# An antibody Fv against the helical face of a dehydratase

Where charged side chains, amides and small hydrophobic groups share a helical surface, a binder must cover the hydrocarbon without stranding polar groups away from water. That was the problem at this site on the putative pterin-4-alpha-carbinolamine dehydratase from Deinococci.

Target: MATKLGEKEIENALKNLPGWQLTQGRIEKTYKFDSYAHGVSFAVRVALLAEKTNHHPDSLEIMWGRVKVAYVTHSAGGVTPLDLEAAAQVDALA

Starting Fv: VH: QVQLQQSGPRLVRPSQTLSLTCAISGDSISNTLLFWSWIRQSPSRGLEWLGRTFASAGGRNDYAVSVKSRITVNPDTSRNQFTLQLNSVTPEDTALYYCARSPIISNALDIWGQGTLVTVSS VL: QSALTQPASVSGSPGQSITISCTGTSSLIGDPDYLSWYQQHPDKAPKVLLYEVSKRPSGVSSRFSGSKSGNTASLTISGLQAEDQADYHCSSLTDSRTFVFGGGTKLTVL

Backbone model:
Amino acid sequence: MATKLGEKEIENALKNLPGWQLTQGRIEKTYKFDSYAHGVSFAVRVALLAEKTNHHPDSLEIMWGRVKVAYVTHSAGGVTPLDLEAAAQVDALA
Amino acid sequence: QVQLQQSGPRLVRPSQTLSLTCAISGDSISNTLLFWSWIRQSPSRGLEWLGRTFASAGGRNDYAVSVKSRITVNPDTSRNQFTLQLNSVTPEDTALYYCARSPIISNALDIWGQGTLVTVSS
Amino acid sequence: QSALTQPASVSGSPGQSITISCTGTSSLIGDPDYLSWYQQHPDKAPKVLLYEVSKRPSGVSSRFSGSKSGNTASLTISGLQAEDQADYHCSSLTDSRTFVFGGGTKLTVL
């Protein structure tokens, strides 16, 4: 059962997750790639991780040479430990 | 209940590698928002944090500057444990070594092992 | 010399309140809230008392409280008891994600 985190708690945790930022109530990170194909490959792995763990990004955006991943737990009305865990797992895929 | 159980040799010769193991029960090294640390304590320097691993991210590690060139912390997910390797030890590395757990949200070292006194001498 | 400075010793009588200070820099104490306190009895591992300056883990007595002002954090122990006699360590997280500890304070209870 996931509990909404306060903004200070989120910022403290993000110190341990370089490149993740709290933006408009979600945590987000943009990954850079040397090709569109590498970005697509990464994004597919993120999507498959989400299916395996049953916790999905709020958004997953494939752009030219970049992929942006965002997490929030809508049922809790904010960022929860599940989102932070997902962020750590996505970092491991990059 | 989460427990950390330490093992390893208590005497190491100068220039050798100090190796210690921390076995985890009641929790998973690969599970959740945790990191796993090694700390040592000596009369001359007090408590000194050495390094940590974040096993879920492929062994992402942070190390204290004072030991960074000599230290490796390795997670072992199959045995639910993590190890300290400190190379090229000198008598200055004589200390009581602890392992500890910390949530990334709080940064508190909330569970500690029992401690292992390691003497480095000829 | 530790980057976090604590008095070497403090003493008090049962029932009194005492305060242990931990002084550092704006990057270690003033700006962030990473400051933790640990209690260590002889021959035992440290035990976390407080984290994020003032938060108590489950099972820690409300006699232990924490605060900070500027670059100094304080641990206050109210209603001092004989079993509070121990070493007390502060710690914080640096900008480079490493932990630092204060030199420790020996508390003696008369």

All structures and outcomes here were computed, and none was tested experimentally. H: and L: mark the binder's heavy and light chains; target residues have no prefix. Numbering is sequential along each chain. Each round was compared with the baseline, the best design up to that point.

## CDR-L1 and the heavy-chain loops

With L:Y34V, predicted binding came out stronger than for the starting design, and the mutation was kept. Valine lay against Asn12 and Lys15, as tyrosine had. Meanwhile, H:Asn107 and the L:Asp33 backbone gained hydrogen bonds to Asn12, and L:Arg97 reached Asn16. The smaller side chain probably let its neighbours approach.

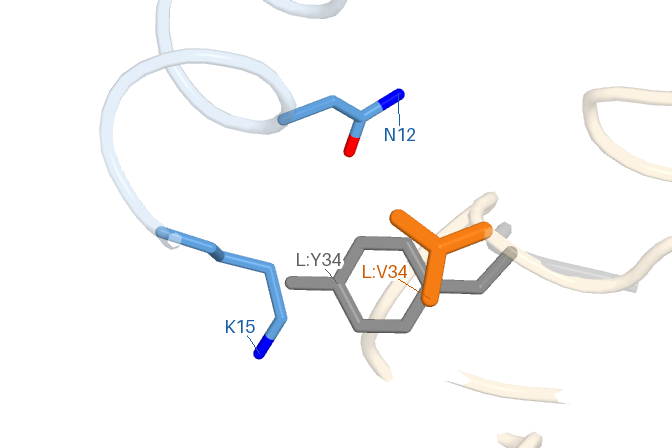
L:Y34V beside Asn12 and Lys15, with the old side chain gray, the new one orange and target residues blue. Throughout, dashed lines are the polar contacts of just the one model drawn; the discussion ignores those that don't recur across predictions.

H:T32Y was expected to raise affinity and joined the baseline. Threonine had hydrogen-bonded to Glu85 and touched Gln89; tyrosine gave up that bond and covered Ala88 as well as Gln89. A broad ring on the helix was apparently worth more than the polar contact.

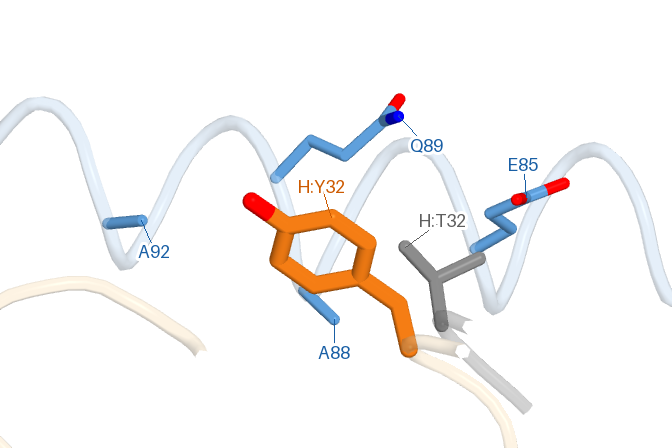
H:T32Y with Glu85, Ala88, Gln89 and Ala92.

After H:A57G, the modelled binder held on about as tightly as the baseline, which stayed unchanged. Both residues only grazed Ala92, so the methyl group seemed to contribute little.

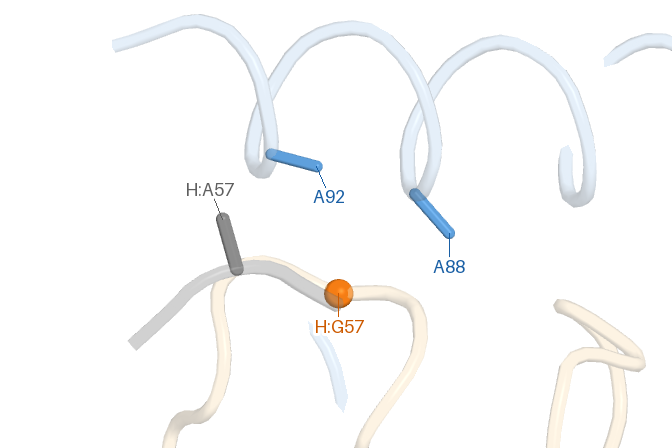
H:A57G near Ala88 and Ala92, with the old binder overlaid on the new pose.

The prediction for H:I104L was stronger binding, and it was carried forward. Isoleucine in this CDR-H3 position had rested on Asn16 alone. Leucine preserved that contact and the backbone hydrogen bond to Asn16 while reaching Ala13, Leu17 and Leu84. Branching farther from the backbone presumably suited this hydrophobic patch. Elsewhere, H:Ser56 met Ala88 and L:Pro32 met Lys15.

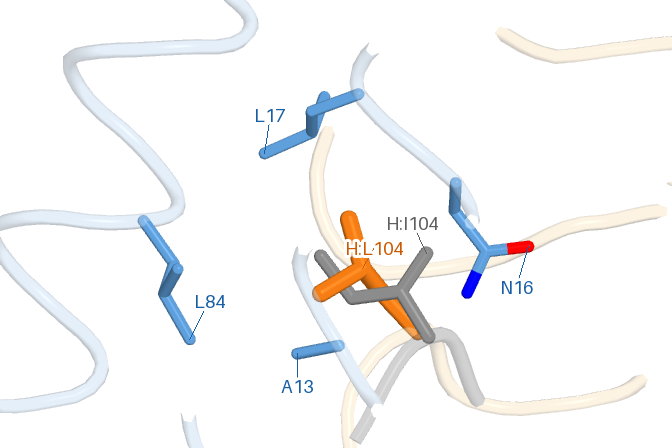
H:I104L among Ala13, Asn16, Leu17 and Leu84.

The H:Y32M variant was predicted to bind far less avidly than the baseline. Methionine still touched Ala88 and Gln89, and H:Phe54 replaced H:Ser56 against Ala88. Those contacts hardly explained the loss, though a flexible chain may be a poor substitute for a flat, rigid ring.

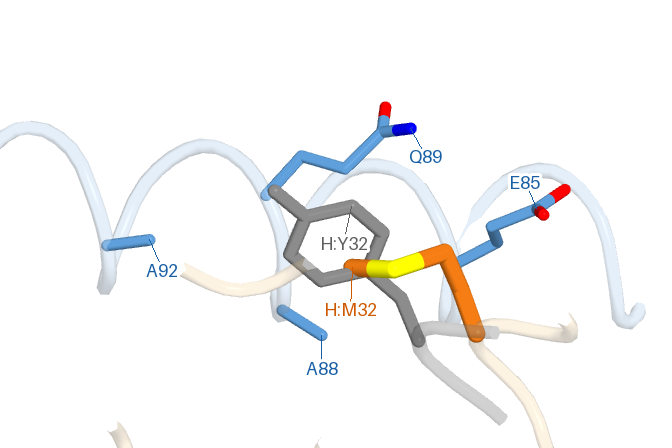
H:Y32M with Glu85, Ala88, Gln89 and Ala92.

## CDR-L3 near Lys15

Applied to the baseline, L:R97L strongly disfavored modelled binding. Arginine had stretched along Lys15, Asn16 and Pro18, whereas leucine reached only Pro18, and H:Ser56 also left Ala88. This partly polar edge seemed to need the longer side chain with its polar tip.

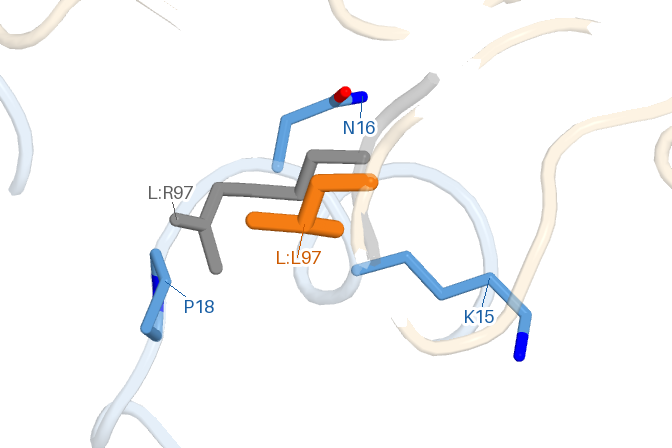
L:R97L beside Lys15, Asn16 and Pro18.

With L:T94Q, computed binding came out far weaker. Threonine had merely brushed Lys15, and glutamine found no lasting partner. The L:Asp31 backbone lost a hydrogen bond to Lys8, and L:Pro32 and H:Ser56 lost their packing, although H:Arg60 gained contacts and L:Asp33 formed a salt bridge with Lys8. The cost was probably indirect, perhaps through altered loop shape.

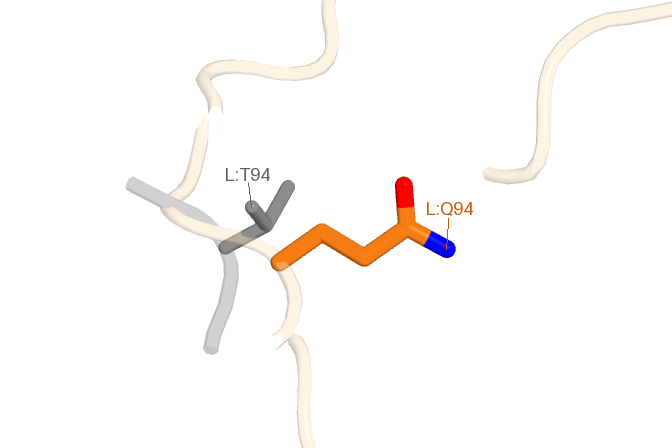
L:T94Q, with no target residue near enough to draw.

## CDR-H1 and CDR-H2 along the Ala88 helix

H:L33Y was expected to lower affinity sharply. Leucine had contacted Leu84 and Glu85, but tyrosine retained only Glu85. H:Tyr32 also shifted from Ala88 to Glu85, and H:Leu104 lost Ala13, suggesting that the bulky ring disturbed the surrounding fit.

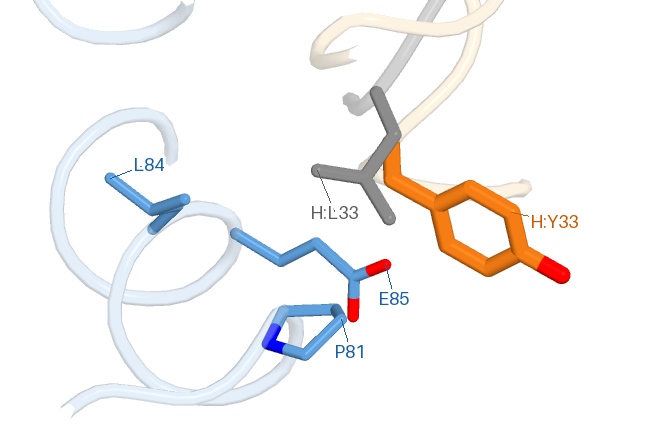
H:L33Y with Pro81, Leu84 and Glu85.

After H:S56G, the binder was predicted to grip the target more tightly, and this became the baseline. Serine had sat against Ala88; glycine only skimmed Ala88, Asp91 and Ala92. H:Phe54 now settled onto Leu17 and Ala88, which plausibly outweighed the packing lost between H:Leu104 and Asn16 and between L:Arg97 and Lys15.

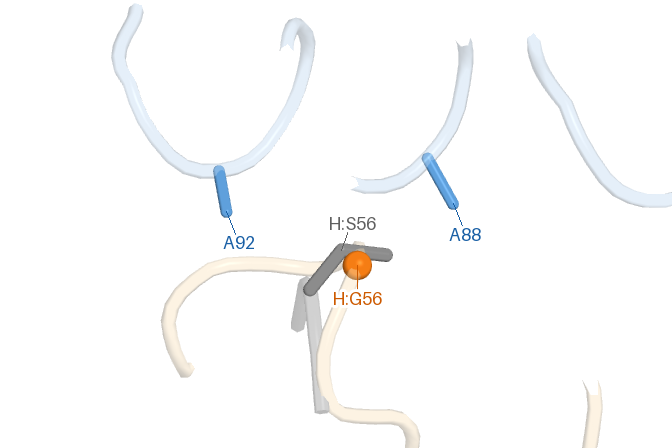
H:S56G near Ala88 and Ala92.

For H:Y32G, the prediction was much weaker binding. Tyrosine by now spanned Ala88, Gln89 and Ala92, while glycine scarcely reached Glu85. H:Leu33 lost Leu84 and H:Phe54 lost Leu17. New contacts, including a salt bridge from H:Arg60 to Asp91, apparently could not replace that packing.

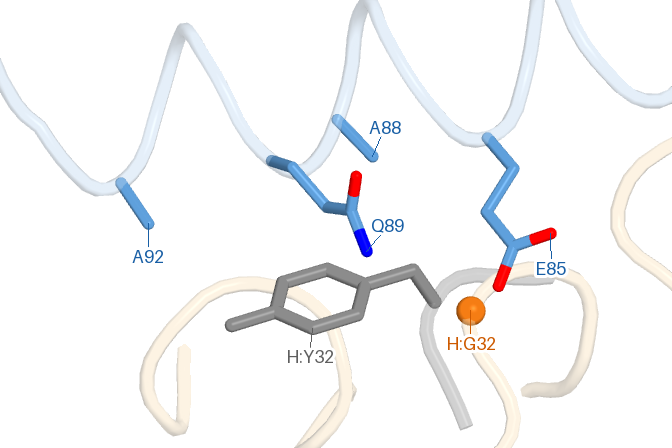
H:Y32G with Glu85, Ala88, Gln89 and Ala92.

The H:G56A variant was expected to bind less avidly than the baseline. Its methyl group pressed on Ala88, and H:Phe54 came off both Leu17 and Ala88. Alanine thus resembled serine: even a small side chain here seemed to compete with the nearby ring.

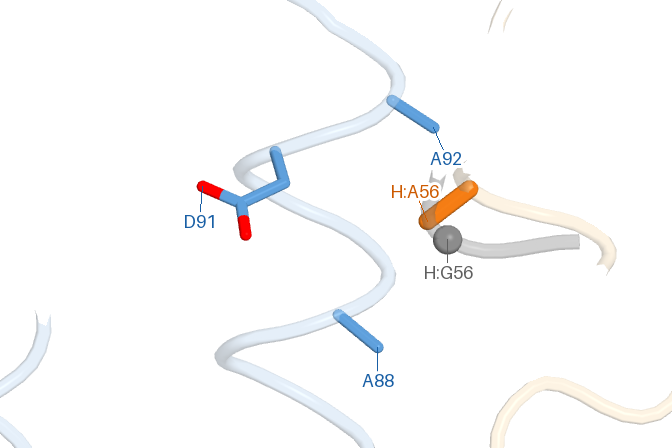
H:G56A near Ala88, Asp91 and Ala92.

## The light chain at Asn12 and Lys15

In the model, L:L93T disfavored binding. Leucine had leaned on Lys15, whose long aliphatic stem offers a nonpolar surface, and the shorter threonine made no stable contact. The heavy chain shifted too: despite some new packing, H:Leu104 lost Leu17 and its backbone hydrogen bond to Asn16, and H:Phe54 lost Ala88. Leucine may have helped seat the whole Fv.

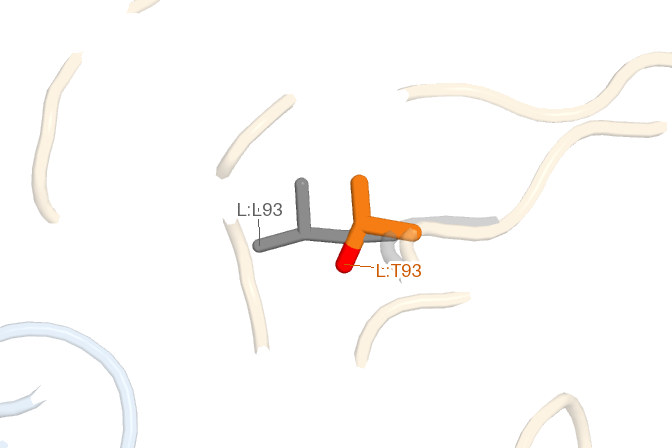
L:L93T, with the old binder overlaid on the new pose and no target residue close enough to show.

With L:V34T, predicted binding came out about equal to the baseline, so valine stayed. Threonine kept Asn12 but lost Lys15, which gained a hydrogen bond from the L:Leu93 backbone. Taken with the tyrosine comparison, this suggested that compact shape mattered more than polarity.

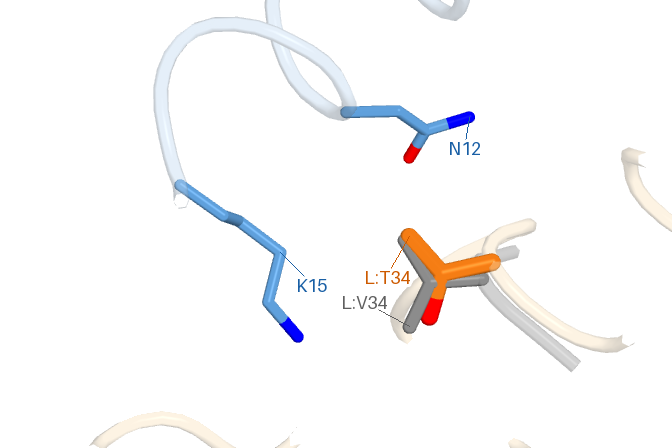
L:V34T beside Asn12 and Lys15.

## The heavy chain at Asn16 and Leu17

H:L104N was expected to lower affinity. Asparagine touched Ala13 and Asn16 and hydrogen-bonded to the latter, but gave up Leu17 and Leu84; H:Ile105 lost Leu84 as well. Although similar to leucine in size, an amide was probably a poor partner for those hydrocarbon side chains.

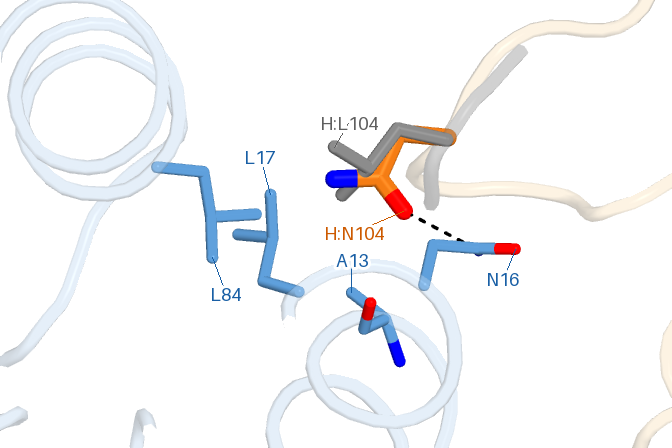
H:L104N among Ala13, Asn16, Leu17 and Leu84.

After H:F54D, the modelled binder held on far more loosely. The ring had covered Leu17 and Ala88, whereas aspartate engaged nothing consistently, and the only gain was H:Leu104 touching Asn16. A short carboxylate presumably had little to offer this nonpolar surface.

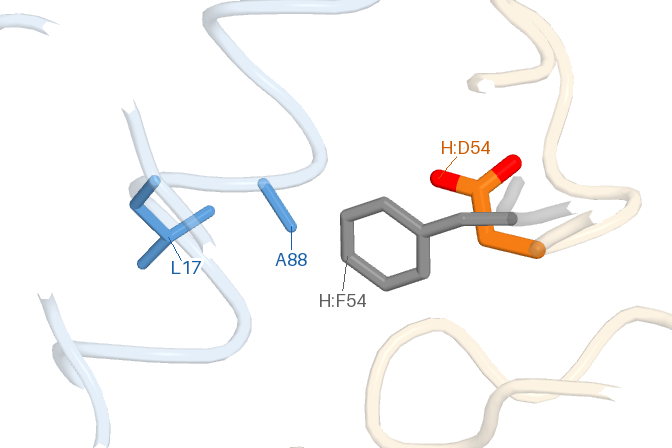
H:F54D near Leu17 and Ala88.

The prediction for H:R52S was far weaker binding. Arginine had hydrogen-bonded to Asn16, and with serine the binder could not be placed reliably on the target. Loss of that bond was a plausible cause, but there were no trustworthy new contacts to confirm it.

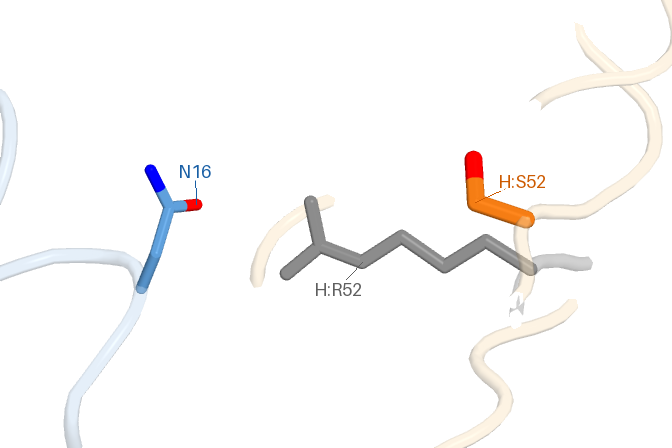
H:R52S with Asn16.

The H:F54L variant was predicted to bind far less avidly than the baseline. Leucine lost Leu17 and only grazed Ala88, while H:Leu104 let go of Leu84. Gains elsewhere, such as H:Arg60 against Asp91, did not compensate. Hydrophobicity alone seemed insufficient without the ring's reach and flat face.

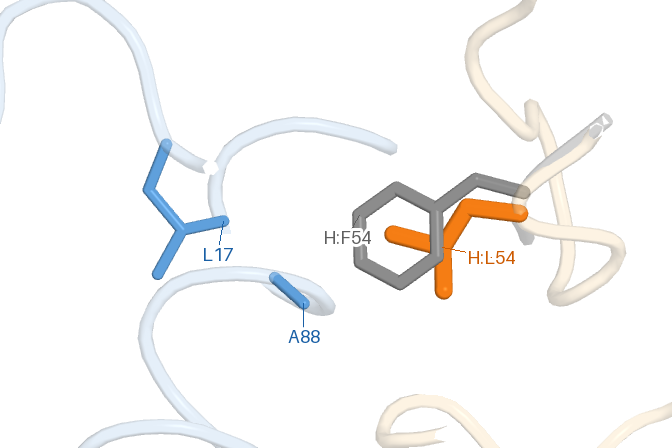
H:F54L near Leu17 and Ala88.

## The whole interface

The best design combined L:Y34V, H:T32Y, H:I104L and H:S56G. Its interface was modelled with confidence, and its predicted binding was far better than that of the start.

Final Fv: VH: QVQLQQSGPRLVRPSQTLSLTCAISGDSISNYLLFWSWIRQSPSRGLEWLGRTFAGAGGRNDYAVSVKSRITVNPDTSRNQFTLQLNSVTPEDTALYYCARSPLISNALDIWGQGTLVTVSS VL: QSALTQPASVSGSPGQSITISCTGTSSLIGDPDVLSWYQQHPDKAPKVLLYEVSKRPSGVSSRFSGSKSGNTASLTISGLQAEDQADYHCSSLTDSRTFVFGGGTKLTVL

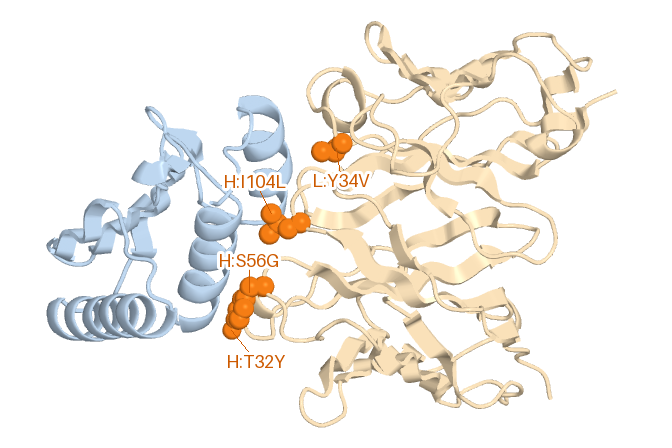
The final complex, with the target pale blue, the binder pale orange and side chains that differ from the start as orange spheres.

The predictions favored heavy-chain packing across Ala13, Leu17, Leu84 and Ala88: leucines at H:33 and H:104, aromatic rings at H:32 and H:54, and glycine at H:56, apparently to leave room for H:Phe54. Asn16 was best served with H:Arg52 as a hydrogen-bond partner. Along Asn12, Lys15 and Pro18, the preferences were compact valine or threonine at L:34, leucine at L:93 and arginine at L:97, with threonine retained at L:94.

Other contacts were present but never varied. They included H:Ile105 on Pro81 and Leu84, the hydrogen bonds of H:Asn107, and salt bridges from L:Lys55 to Glu9 and L:Asp95 to Lys15.

The predictions argued against removing either ring, pointing polar groups at Leu17 and Leu84, shortening H:Arg52 or L:Arg97, and adding bulk at H:33, H:56, L:34 or L:94.